# Nanobody variants against a CHAD domain-containing protein

The starting design was a 123-residue nanobody (VHH) set against a mostly helical surface of a CHAD domain-containing protein from Ignavibacteria. All structures and binding outcomes described here were computed, and none was measured.

Target sequence: MANKKFKIPGLNVNSKYKSAAPFVLREKVRQIYKEIDKFFIDDSTENLHSLRIAFRRFRYVMEVFKECIEPSLFKEIYNQTKKLQDLIGEGRDLDVMEIKIGLLENKLKKKIPDYIYQNISEEKIKIRRFIKTELINFIIDKNINRTFLNK

Starting nanobody: EVQLVESGGGLVQPGRSLTLSCAASGFTFRIDIAGWYRQAPGKQRELVAAIIDPSAAYADSVKGRFTISRDNAKNSIYLQMNSLRPEDTALYYCAINLNTMAEFVGQEGGTYWGQGTQVTVSS

Here is the predicted structure of the unmutated complex.
Amino acid sequence: MANKKFKIPGLNVNSKYKSAAPFVLREKVRQIYKEIDKFFIDDSTENLHSLRIAFRRFRYVMEVFKECIEPSLFKEIYNQTKKLQDLIGEGRDLDVMEIKIGLLENKLKKKIPDYIYQNISEEKIKIRRFIKTELINFIIDKNINRTFLNK
Amino acid sequence: EVQLVESGGGLVQPGRSLTLSCAASGFTFRIDIAGWYRQAPGKQRELVAAIIDPSAAYADSVKGRFTISRDNAKNSIYLQMNSLRPEDTALYYCAINLNTMAEFVGQEGGTYWGQGTQVTVSS
């Protein structure tokens, strides 16, 4: 049976598309690594946000080039990066909560109890530590290194 | 100048344990990535364990058996290797990168290496 060209607008499988995939995917993985380095130096809200964006962009590029990636490998890497992006999102939610509580305190001109701020601070530290552990696991993952970086 | 010196290798029977040590000198306080690589005859050098305090990660083949640790006061990095297997036979290298994780993982020119210590697991 002859292979038929895929006709969905904007999604044509051709030699240019397939030849571009490794370069674009590799560049997005390298961008993730740069954001990881920044986050280990300074785990600020700004760098946590930038890190989340880098993972989101990589997952989007994976979706665009899905047909260029072995299906079981795609599923594994895509799920791993989604799990990481969701975990980073939990860290961002704590940062946003702290900001919103501060704004509410100023708006109402009433002091929020110190133990609330302390509890949020402790949770922010704990989630950042967990994120950092999962980021090292991502960095050393053989499937990512073989698939995207050894070329 | 950064210098790394490994020790603790040797010949051991399967199921036994070894502790590798890496003494580092010639660098100042920084956040850096350190770890252990290994190279078996005829194979490419592979990452075994990496650490950026307090976080560590391991290759799947050694997870649960090996533990990396770091003593900043002694400028030393350790690899505790338990339940050793013949497949763990290799030359083990201590490595450190003072710049980026991408350089460390890619084994690029900013990575400093020791001379290696041989671990042989044989029955």

Residues are numbered sequentially along each chain, not by an antibody scheme.

In the nanobody's CDR2, I52 rested on target F40, P54 on target R129, S55 on target K132 and I136, and A57 on target I136, N137 and I140. In CDR3, M101 lay across target I36, D37, F40 and I139 and made a backbone hydrogen bond to D37. Nearby, binder T100, A102 and V105 met target D37, Y33 and I139, respectively. I31 in CDR1 touched target I41. From the framework, L47 leaned on target I140, and E46 formed a salt bridge with target K142.

## Step 1: I52Y

Benchmarked against the starting design, the I52Y variant ranked lower for predicted binding. The isoleucine in CDR2 had sat against the ring of target F40, whereas the tyrosine variant could not be placed reliably on the target. A longer, rigid side chain may not have fitted there, so far as the earlier pose was a guide. I52 was retained.

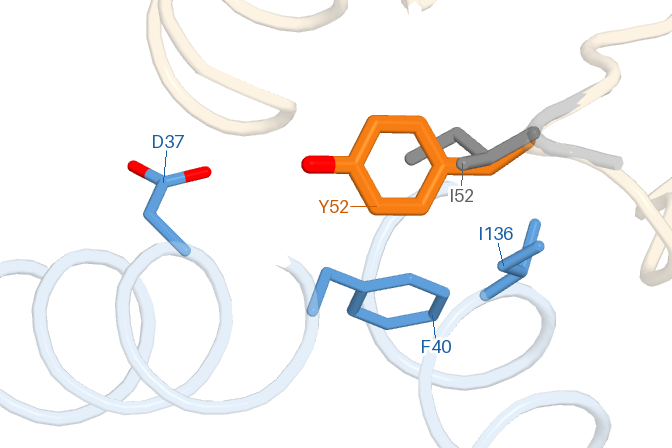
I52Y laid onto the earlier design's pose near target D37, F40 and I136, with the old side chain in gray, the new one in orange and target residues in blue. Dashes in these pictures mark polar contacts in a single prediction; only those that persist from model to model count as bonds in the text.

## Step 2: P54E

P54E gave a better predicted binder than the starting design. Proline at this CDR2 position had only rested against target R129, while glutamate formed a salt bridge with it. Pairing a negative carboxylate with the positive arginine was the likely source of the gain. The P54E variant became the best design so far.

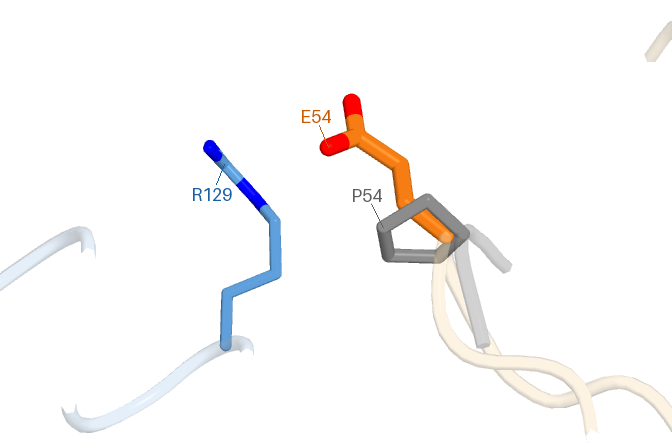
P54E beside target R129.

## Step 3: I52N

Engineered into the best design so far, I52N was predicted to loosen binding greatly. Binder I52 had by now been touching target I136 as well as F40, and with asparagine no dependable pose emerged. Asparagine is close to isoleucine in size but polar, so its amide was probably a poor partner for these hydrophobic residues. The mutation was dropped.

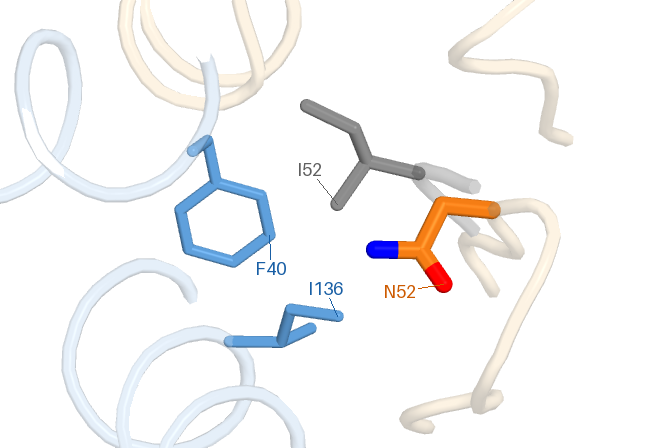
I52N with target F40 and I136.

## Step 4: A57V

Versus the best design so far, A57V was predicted to bind far worse. The methyl group of this CDR2 alanine had nestled against target I136, N137 and I140, but the valine variant had no well-defined placement. The position probably lay too close to the target helix to admit a branched side chain. A57 stayed.

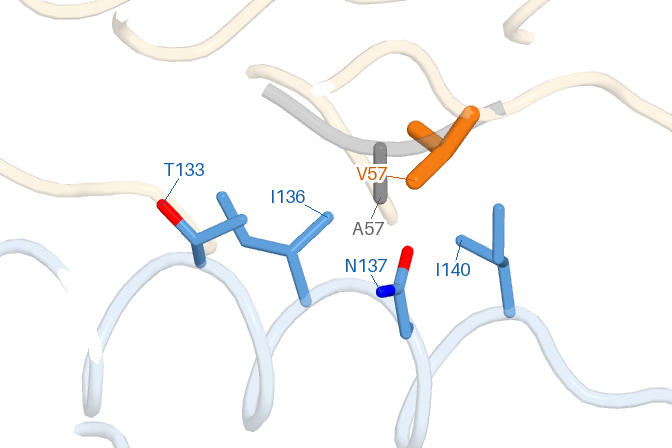
A57V with target T133, I136, N137 and I140.

## Step 5: A57L

The A57L variant ranked far below the best design so far for computed binding. Alanine's fit against target I136, N137 and I140 again gave way to an uncertain pose. Leucine branches farther from the backbone than valine, so the shared result suggested that bulk itself was the problem. Leucine was not kept.

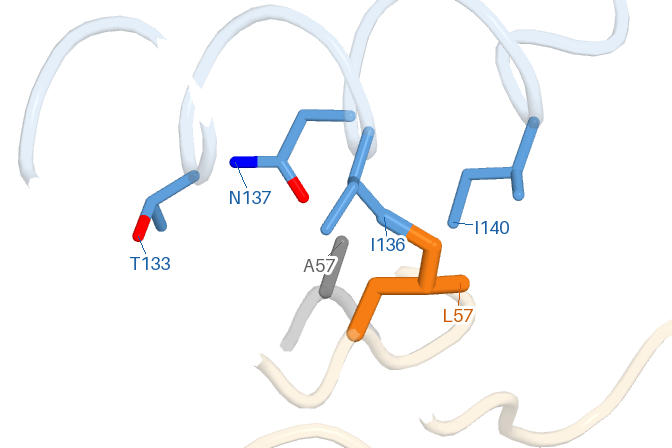
A57L with target T133, I136, N137 and I140.

## Step 6: I52S

I52S made a worse predicted binder than the best design so far. Serine still touched target F40 but lacked isoleucine's contact with target I136, and binder I31 came away from target I41. A small polar residue presumably covered too little of this hydrophobic patch. Isoleucine remained in place.

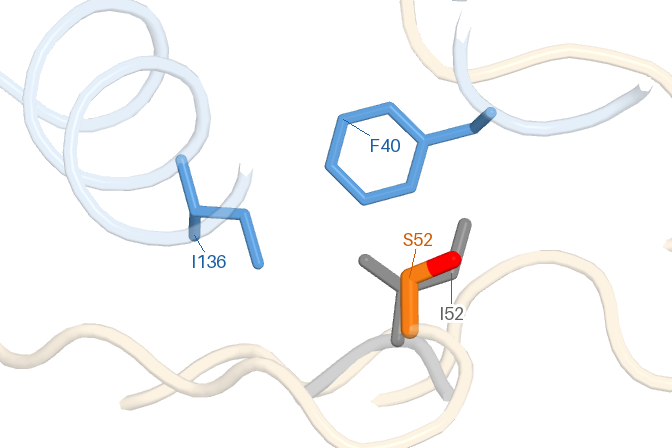
I52S beside target F40 and I136.

## Step 7: I52Y/Q107Y

Introduced together into the best design so far, I52Y/Q107Y sharply loosened modelled binding. Binder I52 had contacted target F40 and I136, while Q107 in CDR3 had no lasting partner. The double mutant's pose was too uncertain to assign contacts. I52Y had been unfavorable alone and may have contributed, but this step did not separate the mutations. Neither was carried forward.

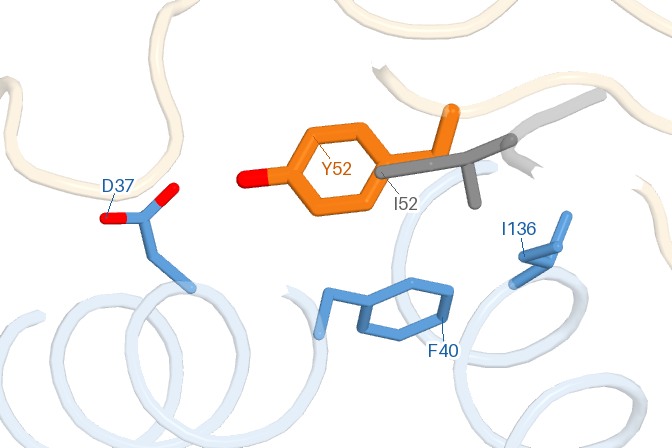
The I52Y mutation of the pair, with target D37, F40 and I136.

## Step 8: S55F

Compared with the best design so far, S55F was predicted to bind far better. Serine at this CDR2 position had been touching only target K132. Phenylalanine kept that contact and reached target F40 and R129, probably gaining from the way an aromatic ring can lie against another ring and the hydrocarbon stems of arginine and lysine.

CDR3 contacts changed too: binder V105 met target Y33, binder E108 formed a salt bridge with target R30, and binder T100 eased off target D37. Some of the benefit may therefore have been indirect. S55F joined P54E in the best design so far.

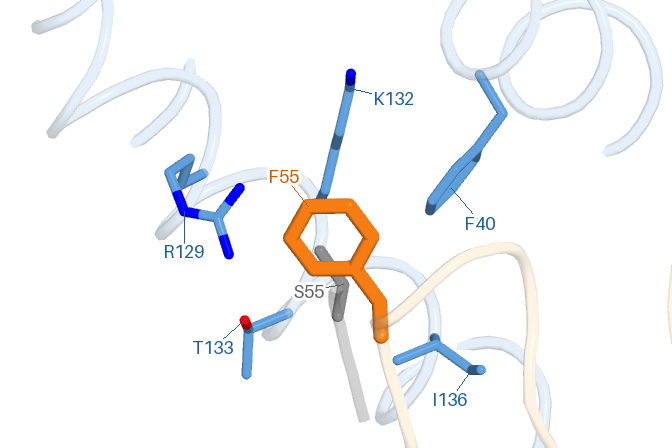
S55F among target F40, R129, K132, T133 and I136.

## Step 9: M101V

Benchmarked against the best design so far, the M101V variant ranked higher for predicted binding. Valine at this CDR3 position gave up methionine's contacts with target I36 and F40 and picked up target Y33. It still lay against target D37 and I139, with the backbone hydrogen bond to D37 intact. A compact hydrophobic side chain has less flexibility to lose on binding, which may have helped. The best design so far became P54E/S55F/M101V.

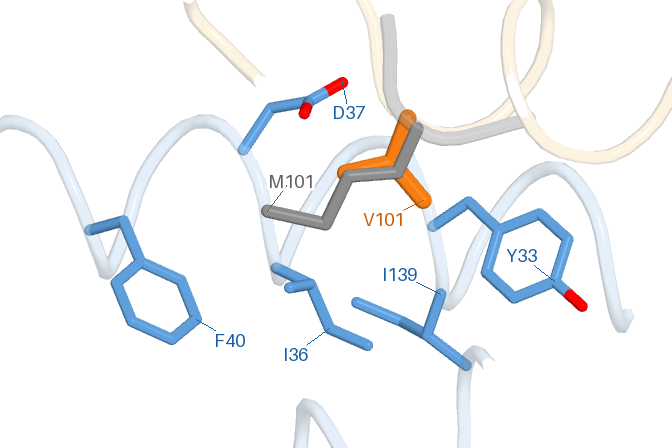
M101V with target Y33, I36, D37, F40 and I139.

## Step 10: Q107Y

Q107Y yielded a worse computed binder than the best design so far. The CDR3 glutamine had only grazed target K151, and tyrosine found no consistent partner, although binder V105 gained a contact with target I139. These contacts did not explain the decline. Q107 was retained.

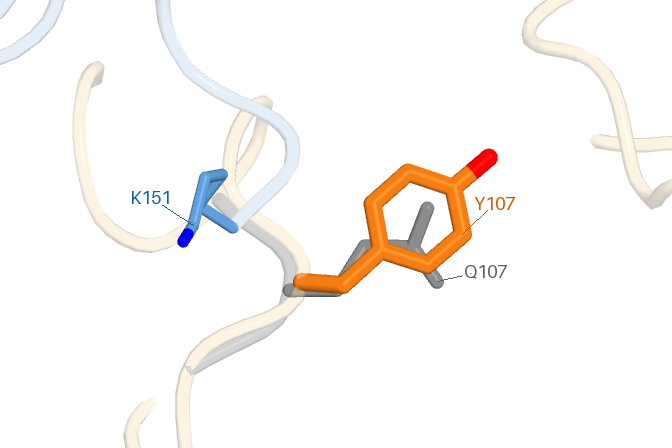
Q107Y near target K151.

## Step 11: V101T

Built into the best design so far, V101T was predicted to weaken binding substantially. Threonine kept the backbone hydrogen bond to target D37 and the contact with target I139, and added another hydrogen bond to D37. However, valine's packing against target Y33 and D37 was lost, and the nanobody shifted on the target.

Threonine has nearly the shape of valine, with a hydroxyl in place of a methyl. The result thus suggested that nonpolar surface was worth more here than an extra hydrogen bond. V101 stayed.

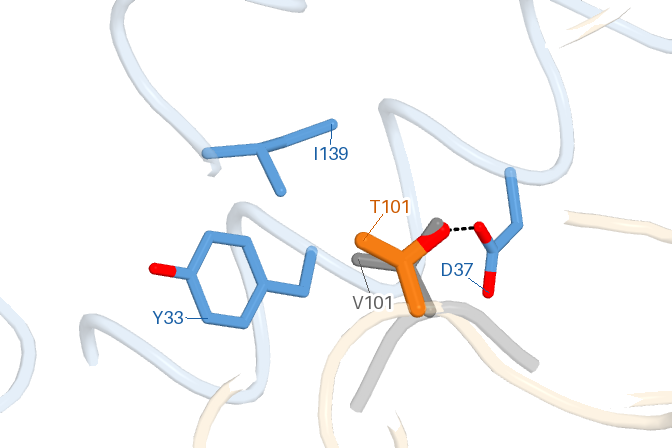
V101T with target Y33, D37 and I139.

## Step 12: R30K/A57V

Versus the best design so far, R30K/A57V was expected to bind far worse. The nanobody's own R30, in CDR1, had made no persistent contact, while its A57 had sat against target I136, N137 and I140. No trustworthy pose was obtained for the pair. The result resembled that of A57V alone, making crowding at position 57 a plausible cause and leaving the effect of R30K unknown. Both were discarded.

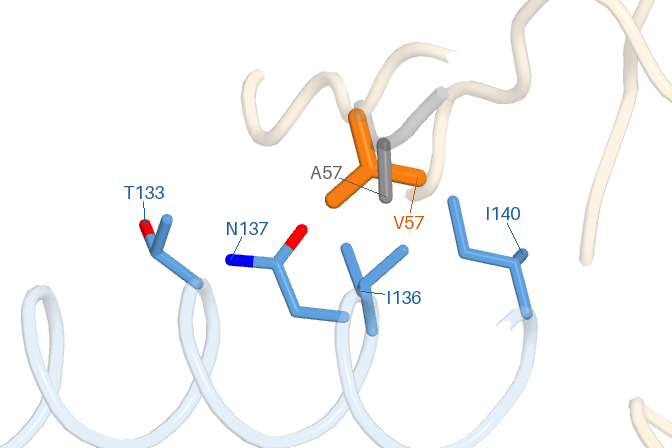
The A57V mutation of the pair, with target T133, I136, N137 and I140.

## Step 13: T100S/V101Y

The T100S/V101Y variant ranked about level with the best design so far for predicted binding. In CDR3, T100 had brushed target D37, and serine held no regular contact. Tyrosine at 101 kept valine's packing against target D37 and I139 and reached I36 and F40, but lost target Y33 and the backbone hydrogen bond. Binder V105 also met target I139. Broader hydrophobic contact may have offset the losses, though neither mutation was tested alone. The pair was not adopted.

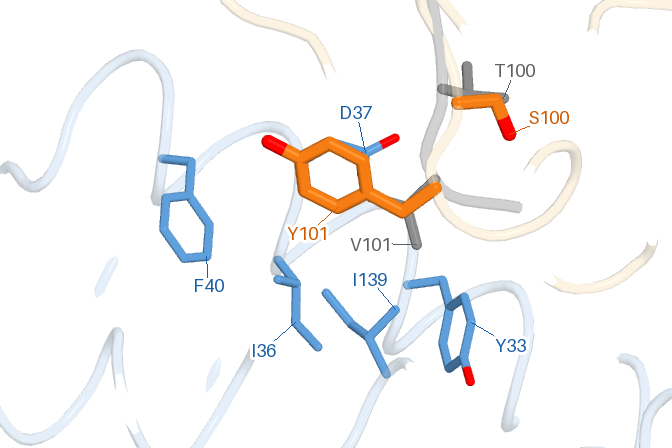
T100S/V101Y with target Y33, I36, D37, F40 and I139.

## Step 14: A57G

A57G brought essentially no change in predicted binding from the best design so far. Without alanine's methyl group, the position only skimmed target I136, N137 and I140, and binder F55 lost a contact with target T133. In possible compensation, binder A50 met target I140 and binder Y58 made a backbone hydrogen bond to target N137. Tolerance of glycine fitted the idea that this position mainly needed to be small. Alanine was kept.

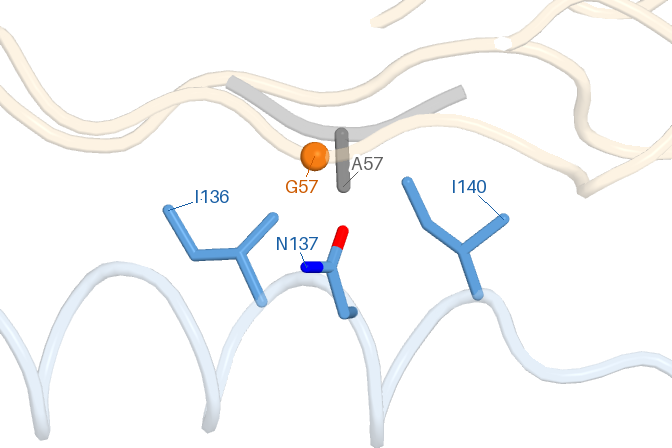
A57G beside target I136, N137 and I140.

## Step 15: D32Y/Y58P

Engineered into the best design so far, D32Y/Y58P tightened predicted binding. In CDR1, D32 had lacked a stable partner, whereas tyrosine hydrogen-bonded to target D37 and lay against D37 and F40. In CDR2, Y58 had lightly touched target I140, and proline made similarly faint contact with target N137 and I140. Binder A59 took over the contact with I140 from A57, and binder D60 came near target D141, a potentially repulsive pairing.

Replacing an acid near target D37 with an aromatic hydrogen-bond donor could have helped, as could a backbone adjustment from proline. Neither mutation could be credited alone, and both were carried forward.

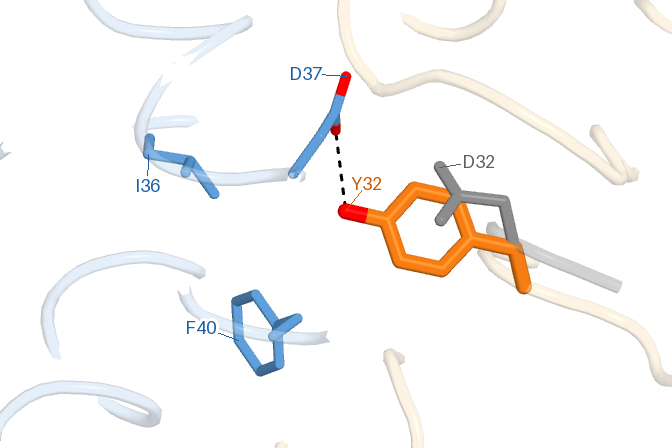
The D32Y mutation of the pair, with target I36, D37 and F40.

## The final design: D32Y/P54E/S55F/Y58P/M101V

The best design overall carried D32Y/P54E/S55F/Y58P/M101V. It ranked far above the start for predicted binding, and its interface was modelled with confidence.

Final nanobody: EVQLVESGGGLVQPGRSLTLSCAASGFTFRIYIAGWYRQAPGKQRELVAAIIDEFAAPADSVKGRFTISRDNAKNSIYLQMNSLRPEDTALYYCAINLNTVAEFVGQEGGTYWGQGTQVTVSS

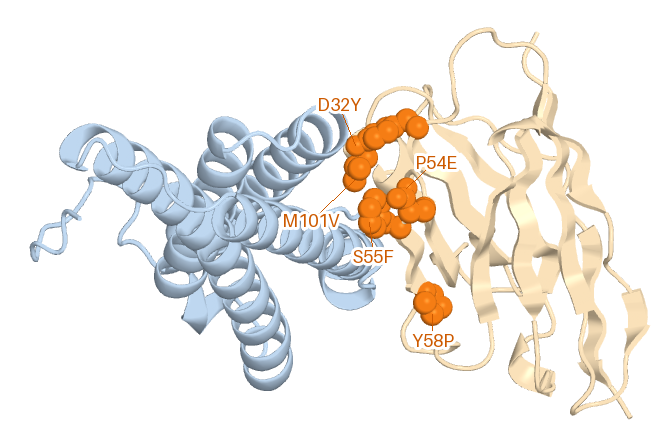
The whole final complex, with the target in pale blue, the nanobody in pale orange and side chains that differ from the start as orange spheres.

## What this target wants from a binder

The predictions favored hydrophobic and aromatic cover around target F40, supplied by binder Y32, I52 and F55. Phenylalanine at 55, which also lay along target R129 and K132, gave the largest gain of any step. Isoleucine outranked tyrosine, asparagine and serine at 52, while tyrosine at 32 was supported only together with P58.

At binder 101, the predictions favored a largely nonpolar side chain, with valine contacting target Y33 and I139 and its backbone bonding to D37. Binder A102 and V105 added cover on target Y33, and binder L47 and A59 covered target I140. Acidic residues suited the target's arginines, with binder E54 paired to R129 and binder E108 to R30, although the latter pairing was never tested by mutation.

The changes to avoid, by these predictions, were side chains bulkier than alanine at binder 57, small polar residues at 52 or 101, and tyrosine at 52 or 107.